A tryptophan on a strand of the target, grouped with a phenylalanine and nearby tyrosines, marked the aromatic patch at the heart of this site. The target was the UPF0225 protein Rfer_3964 from Pseudomonadota, and the binder was a 118-residue nanobody. All structures and binding effects described here came from computation rather than measurement.

Target sequence: MKKNLHPARAACPCDSGETYGNCCGPWHAGLADGVYAPTPEALMRSRYSAYVLGLIDYLLATWHPSTSPGELELPPLKWLGLELRHAQATGEAGVVEFVARYRENGRAGRMHETSRFVREDGRWYYIDGVLAQDDTQA

Starting nanobody: QVQLQESGGGLVQAGGSLRLSCAASGTLIKINDMGWYRQAPGKERELVAGIYPMSALRYADSVKSRFTISRDNAKNTVYLQMNSLKPEDTAVYYCAAKPPSRKEFDYWGQGTQVTVSS

Folding the sequences together gives this model.
């Protein structure tokens, strides 16, 4: 079954407050044509939306080759929202701190990650990230 | 500095199930990339299953649909549920972790033996 893209006028899954067409949609649709997310924050939001929408090829294409799993499957999680905490680009390096909320098997969960990005050949890539300690789950 | 401790191995008949656990300790941060590797006698160590950022998953073709990797972040523990076991799954199973900014899985457990009898 062919997956349909999210409607352009619908809210963007990344919780930016913009529509999909004015937020992550252009990056998803334009990747093959060299239209790339312009900042680490835009890339992180577009990757979060790709997780929500099941766009595996987008996730792999925006993953830095040195750290990419090369192929992947998505877990049976329902993503509930994204909160951006901090985003910074310094030269060719970027950092984004975020909290993503999810539900798995009826249980709520959250991921608090600080992610690293690099710009190479005119485009940003996700490298890796660390999960923060979560006092509510300790 | 990171210590990985496997458990759950053992002897099982073909068609049976085992659940491996790997607890990670000795670090102030939770490691995002963890996985299970295995090594049978006379063979190279191979990736069995990996769990990655945003809980993205990867499986070796030989174990797809039979094995499931999962994580309990509250316990800093990764699991491997192994169903429909075959004698070919006999190996030492290693838990592995890749810290941030590393290219390779650098932390390894001691390994746990899984033996599947026909």

Numbering ran sequentially along each chain, not by an antibody scheme. In the starting model, the binder's CDR2 placed M54 against target W79 and its neighbours, while CDR1 and CDR3 met the target strand from D128 to L131.

Round 1 introduced K98Y in CDR3, where the lysine only grazed target T67. The mutation likely disfavored complex formation, and the starting nanobody remained the parent sequence. The tyrosine found no lasting partner on the target, and so marginal a lost contact did little to explain the result.

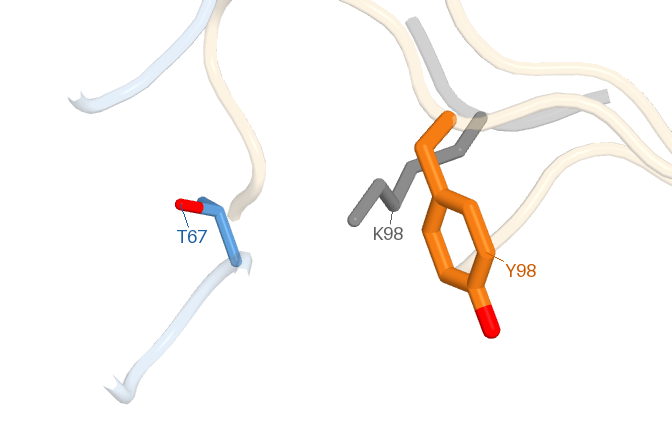
K98Y near target T67, with the old side chain in gray, the new one in orange and target residues in blue. These views use one predicted model apiece and draw its polar contacts as dashes; the text goes by what most predictions agree on, which may be fewer bonds.

Round 2 tried Y52E in CDR2, replacing a ring that rested on target P69. The mutation severely compromised predicted affinity and was dropped. The complex could no longer be modelled reliably, possibly because a charged carboxylate was a poor substitute for an aromatic face against proline.

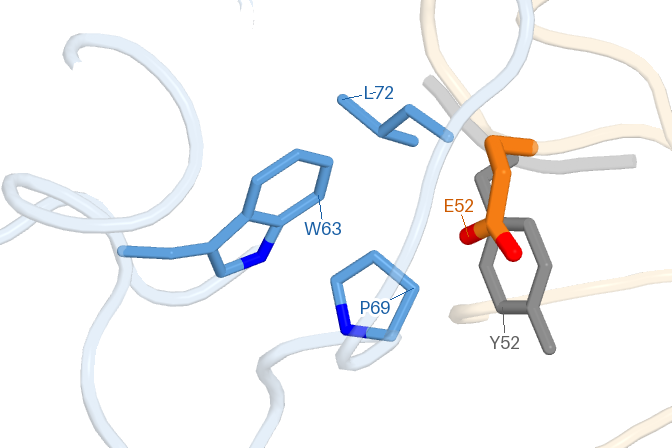
Y52E with target W63, P69 and L72.

Round 3 made K30R in CDR1, where the lysine lay against target L131. Set against the parent sequence, the variant was indistinguishable in predicted binding and was not kept. Arginine retained L131 and also reached target Q133, suggesting that either long, basic side chain could serve.

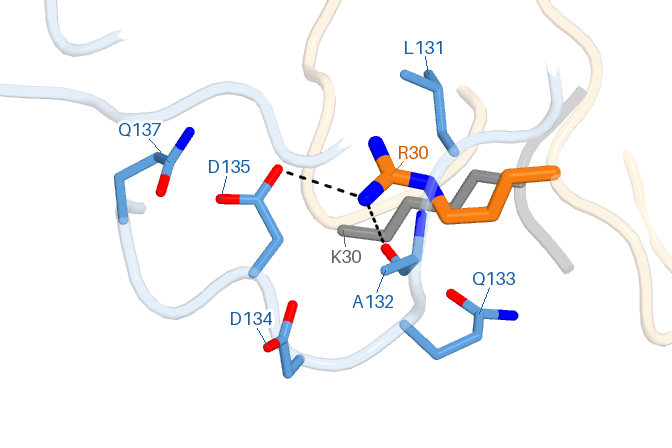
K30R beside target L131, Q133 and D135.

Round 4 combined L28P in CDR1 with S55N in CDR2; the leucine had brushed target Q133, and the serine had sat against target P75. With both present, the binder's hold was predicted to loosen sharply, and the pair was discarded. No dependable binding geometry emerged. Proline may have distorted CDR1, but neither mutation was tested alone.

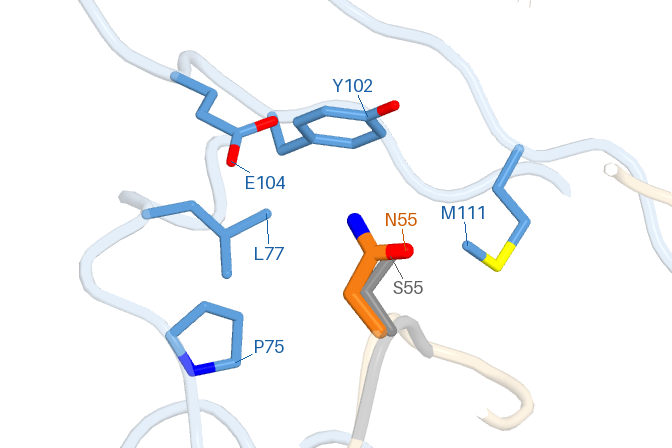
S55N with target P75, L77, Y102 and M111.

Round 5 used A56G to remove a CDR2 methyl group that touched target L72. With glycine in place, the modelled binder plausibly bound about the same, and alanine stayed. Glycine made only glancing contact with target L72, E73 and L74, so the methyl's packing seemed to count for little.

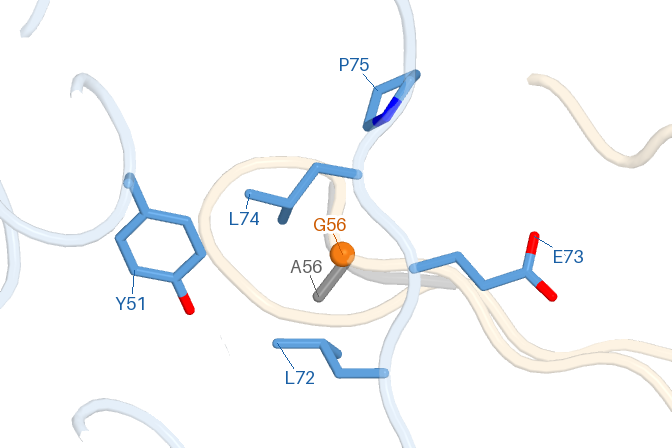
A56G alongside target L72, E73 and L74.

Round 6 tested S55Y, at the serine next to target P75. The mutation likely left complex formation essentially unaffected and was not adopted. Tyrosine reached target L77, W79 and Y102 and formed a hydrogen bond to Y102. The cost of accommodating a large, rigid ring may have offset those additions.

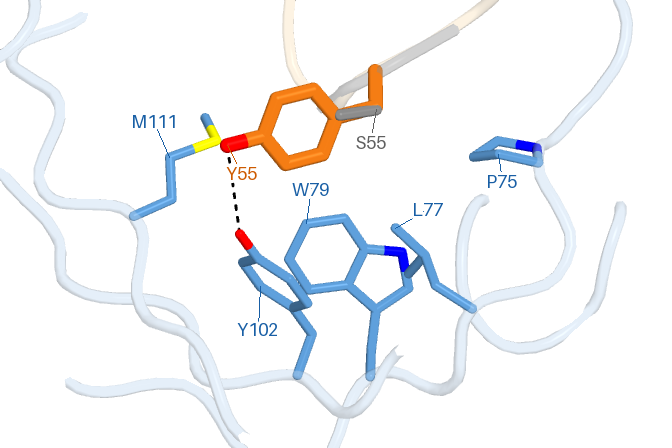
S55Y among target P75, L77, W79 and Y102.

Round 7 paired I29F in CDR1 with S101G in CDR3. The isoleucine had leaned on target V130, and the serine's backbone had hydrogen-bonded to target D128. Together the mutations boosted predicted affinity, and both entered the parent sequence. F29 and G101 kept the same partners. The ring may have covered the valine better, or glycine may have eased the loop's geometry, but the credit could not be divided.

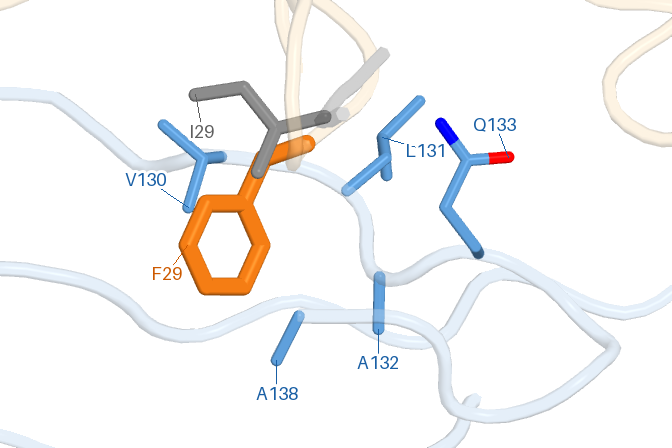
I29F near target V130, L131 and A132.

Round 8 brought N32D in CDR1 together with R58L in CDR2. The asparagine had hydrogen-bonded to target E113 and the backbone of G129 while touching L131. The arginine had formed a salt bridge with target E71 and a hydrogen bond to the P69 backbone. Compared with the parent sequence, predicted binding was far inferior, and neither mutation was kept. Both new residues still touched the target, but those polar bonds were gone. Binder D32 now sat near target E113, and binder D61 near target E71. Lost bonds and repulsion between acids probably contributed, in unknown shares for the two mutations.

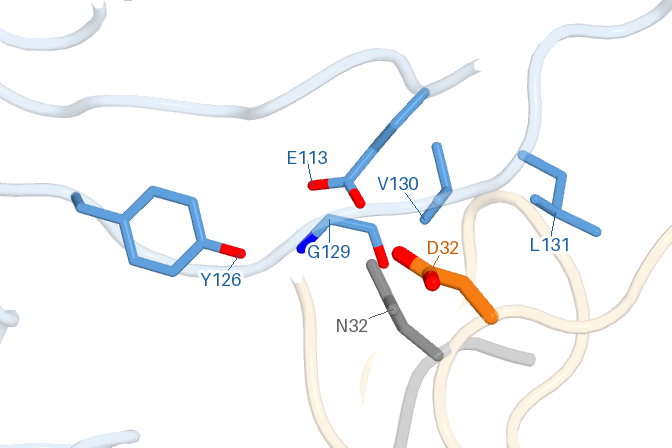
N32D with target E113, G129 and L131.

Round 9 returned to the serine beside target P75 with S55L. With leucine present, the binder's hold was expected to tighten, and the mutation joined the parent sequence. L55 settled against target L77, Y102 and M111, although a salt bridge from binder K64 to target E73 disappeared. Given tyrosine's neutral result in the earlier background, this hydrophobic patch appeared to prefer a medium-sized aliphatic group to sheer bulk.

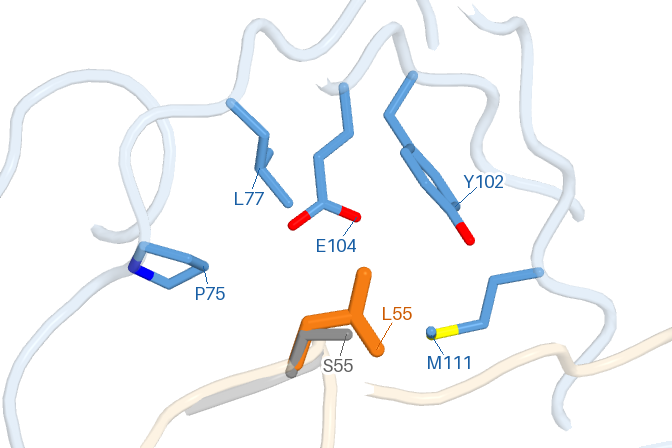
S55L among target P75, L77, Y102 and M111.

Round 10 tried N32W, replacing the asparagine bonded to target E113 and G129. With tryptophan in place, the modelled binder plausibly bound much worse, and the parent sequence stood. W32 lay on G129 without either hydrogen bond. Binder F29 lost target V130, and binder K30 lost a backbone hydrogen bond to target L131, suggesting that the indole displaced CDR1 from the strand. New contacts from binder Y52, K64 and N73 did not compensate.

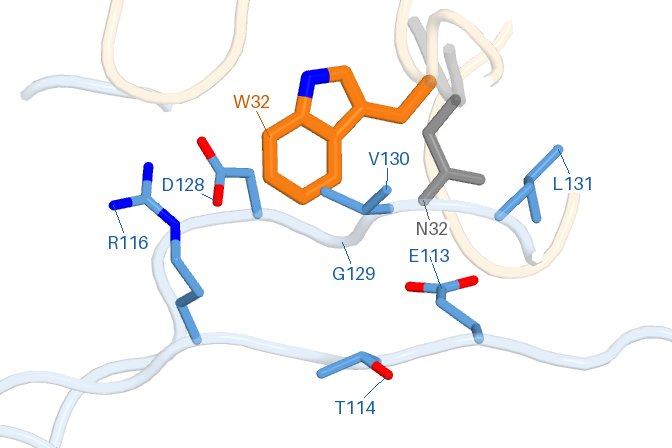
N32W with target E113, G129, V130 and L131.

Round 11 made N32R at the same asparagine, between target E113, G129 and L131. The mutation likely disfavored complex formation strongly and was rejected. Arginine gained a salt bridge with target E113 and a hydrogen bond to Y126, but gave up the bond to the G129 backbone. Elsewhere, binder Y59 left target E73 as binder K64 regained it. Complementary charge was apparently no replacement for a compact amide that could engage both a side chain and the backbone.

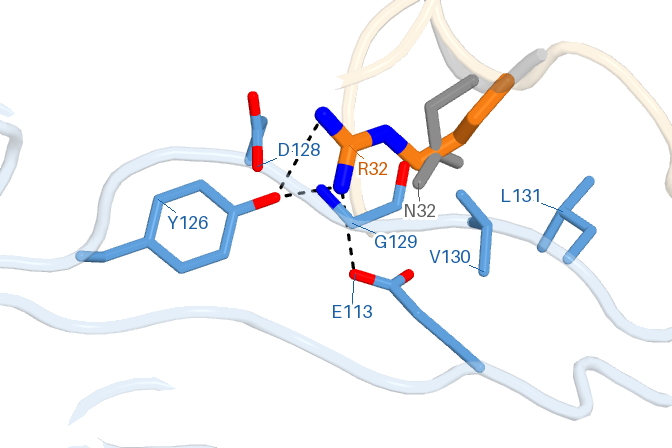
N32R with target E113, Y126 and G129.

Round 12 enlarged the ring on target P69 through Y52W. The mutation compromised computed affinity, so tyrosine was retained. Tryptophan kept P69 and added target W63, so the contacts did not account for the decline. Taken with Y52E, the result hinted that the position suited an aromatic ring of tyrosine's size.

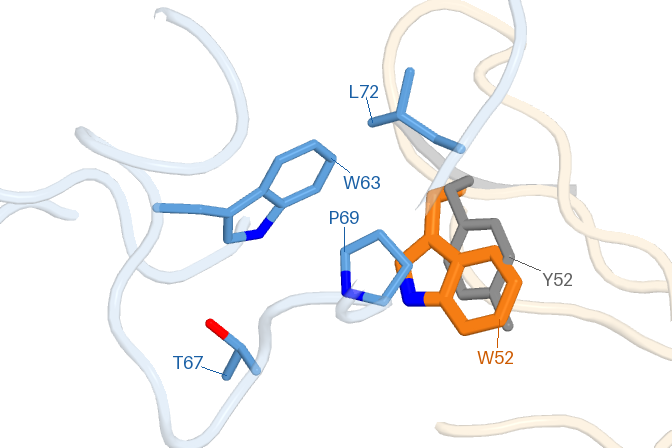
Y52W beside target W63, T67, P69 and L72.

Round 13 introduced P100A in CDR3, where proline rested on target V130. The variant's predicted binding was about level with that of the parent sequence, which kept its proline. Alanine touched target D128 instead, and binder K64 again paired with target E73. The proline ring seemed dispensable.

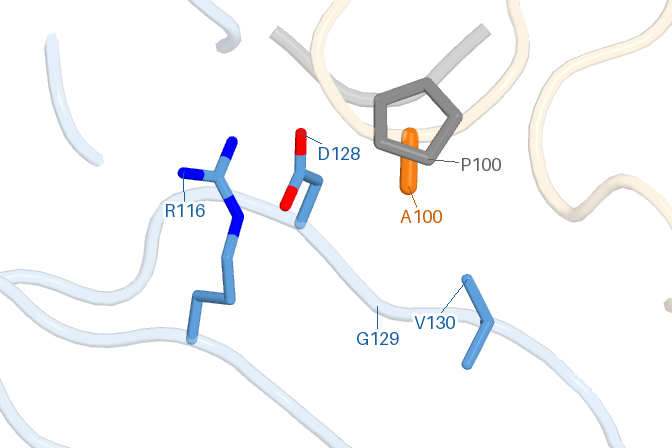
P100A near target D128, G129 and V130.

Round 14 tested L57A in CDR2. The leucine's side chain had touched target P75, while its backbone hydrogen-bonded to that of target E73. With alanine present, the binder's hold was predicted to tighten, and the mutation was carried forward. The backbone bond survived without the P75 contact. Binder framework residue N73 gained a hydrogen bond to the backbone of target R110 and contact with M111, while binder P53 lost its backbone bond to target Y51. The smaller side chain may have let the nanobody settle at a more favorable angle.

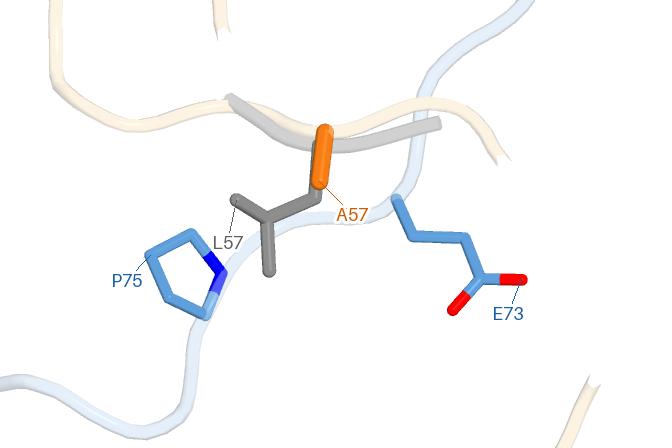
L57A beside target E73 and P75.

Round 15 combined F29R in CDR1 with Y59D in CDR2, replacing rings that lay against target V130 and E73, respectively. With both in place, the binder was expected to bind far worse, and the pair was set aside. No reliable pose was obtained. A charge beside valine and an acid beside glutamate were both plausible liabilities, but their effects were not separated.

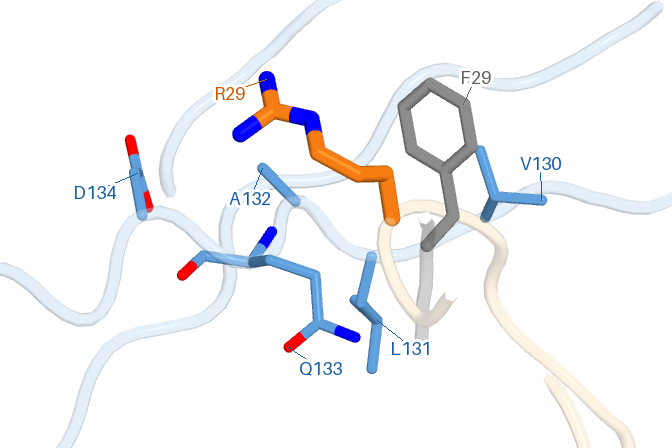
F29R laid onto the parent sequence's pose, with target V130, L131 and Q133.

The best design overall was that of round 14, carrying I29F, S55L, L57A and S101G. Its predicted binding was far better than the starting nanobody's, and its interface was modelled with confidence.

Final nanobody: QVQLQESGGGLVQAGGSLRLSCAASGTLFKINDMGWYRQAPGKERELVAGIYPMLAARYADSVKSRFTISRDNAKNTVYLQMNSLKPEDTAVYYCAAKPPGRKEFDYWGQGTQVTVSS

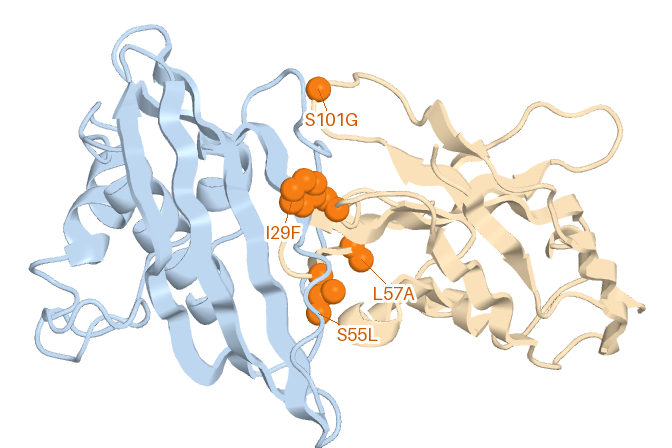
The whole final complex, with the target in pale blue, the binder in pale orange and the side chains that differ from the start as orange spheres.

Along the target strand from D128 to L131, the predictions favored close backbone contact supported by hydrophobic packing. The clearest preference was for binder N32, a small neutral amide bonded to target E113 and G129. Around it, binder K30 paired its backbone with target L131 and formed a salt bridge with D135, binder F29 and P100 covered target V130, and the backbone of binder G101 bonded to target D128. F29 and G101 were supported only as a pair, while arginine at 30 and alanine at 100 were tolerated.

In CDR2, the predictions favored tyrosine at 52 against target P69, leucine at 55 against target L77, Y102 and M111, and a small residue at 57 that preserved the backbone bond to target E73. Binder P53 on target W63 and Y126, and binder M54 in the aromatic patch around target W79, looked central but were never varied. Binder R58, paired with target E71, and binder Y59, on target E73, seemed worth keeping, though each was changed only alongside another mutation.

The changes to avoid, by these predictions, were tryptophan or arginine at binder position 32, glutamate or tryptophan at 52, and tyrosine at 98. The combinations L28P with S55N, N32D with R58L, and F29R with Y59D were also strongly disfavored, the latter two suggesting caution about placing acids near the target's glutamates. Throughout, a side chain's fit appeared to be a better guide to predicted binding than the extra contacts it could reach.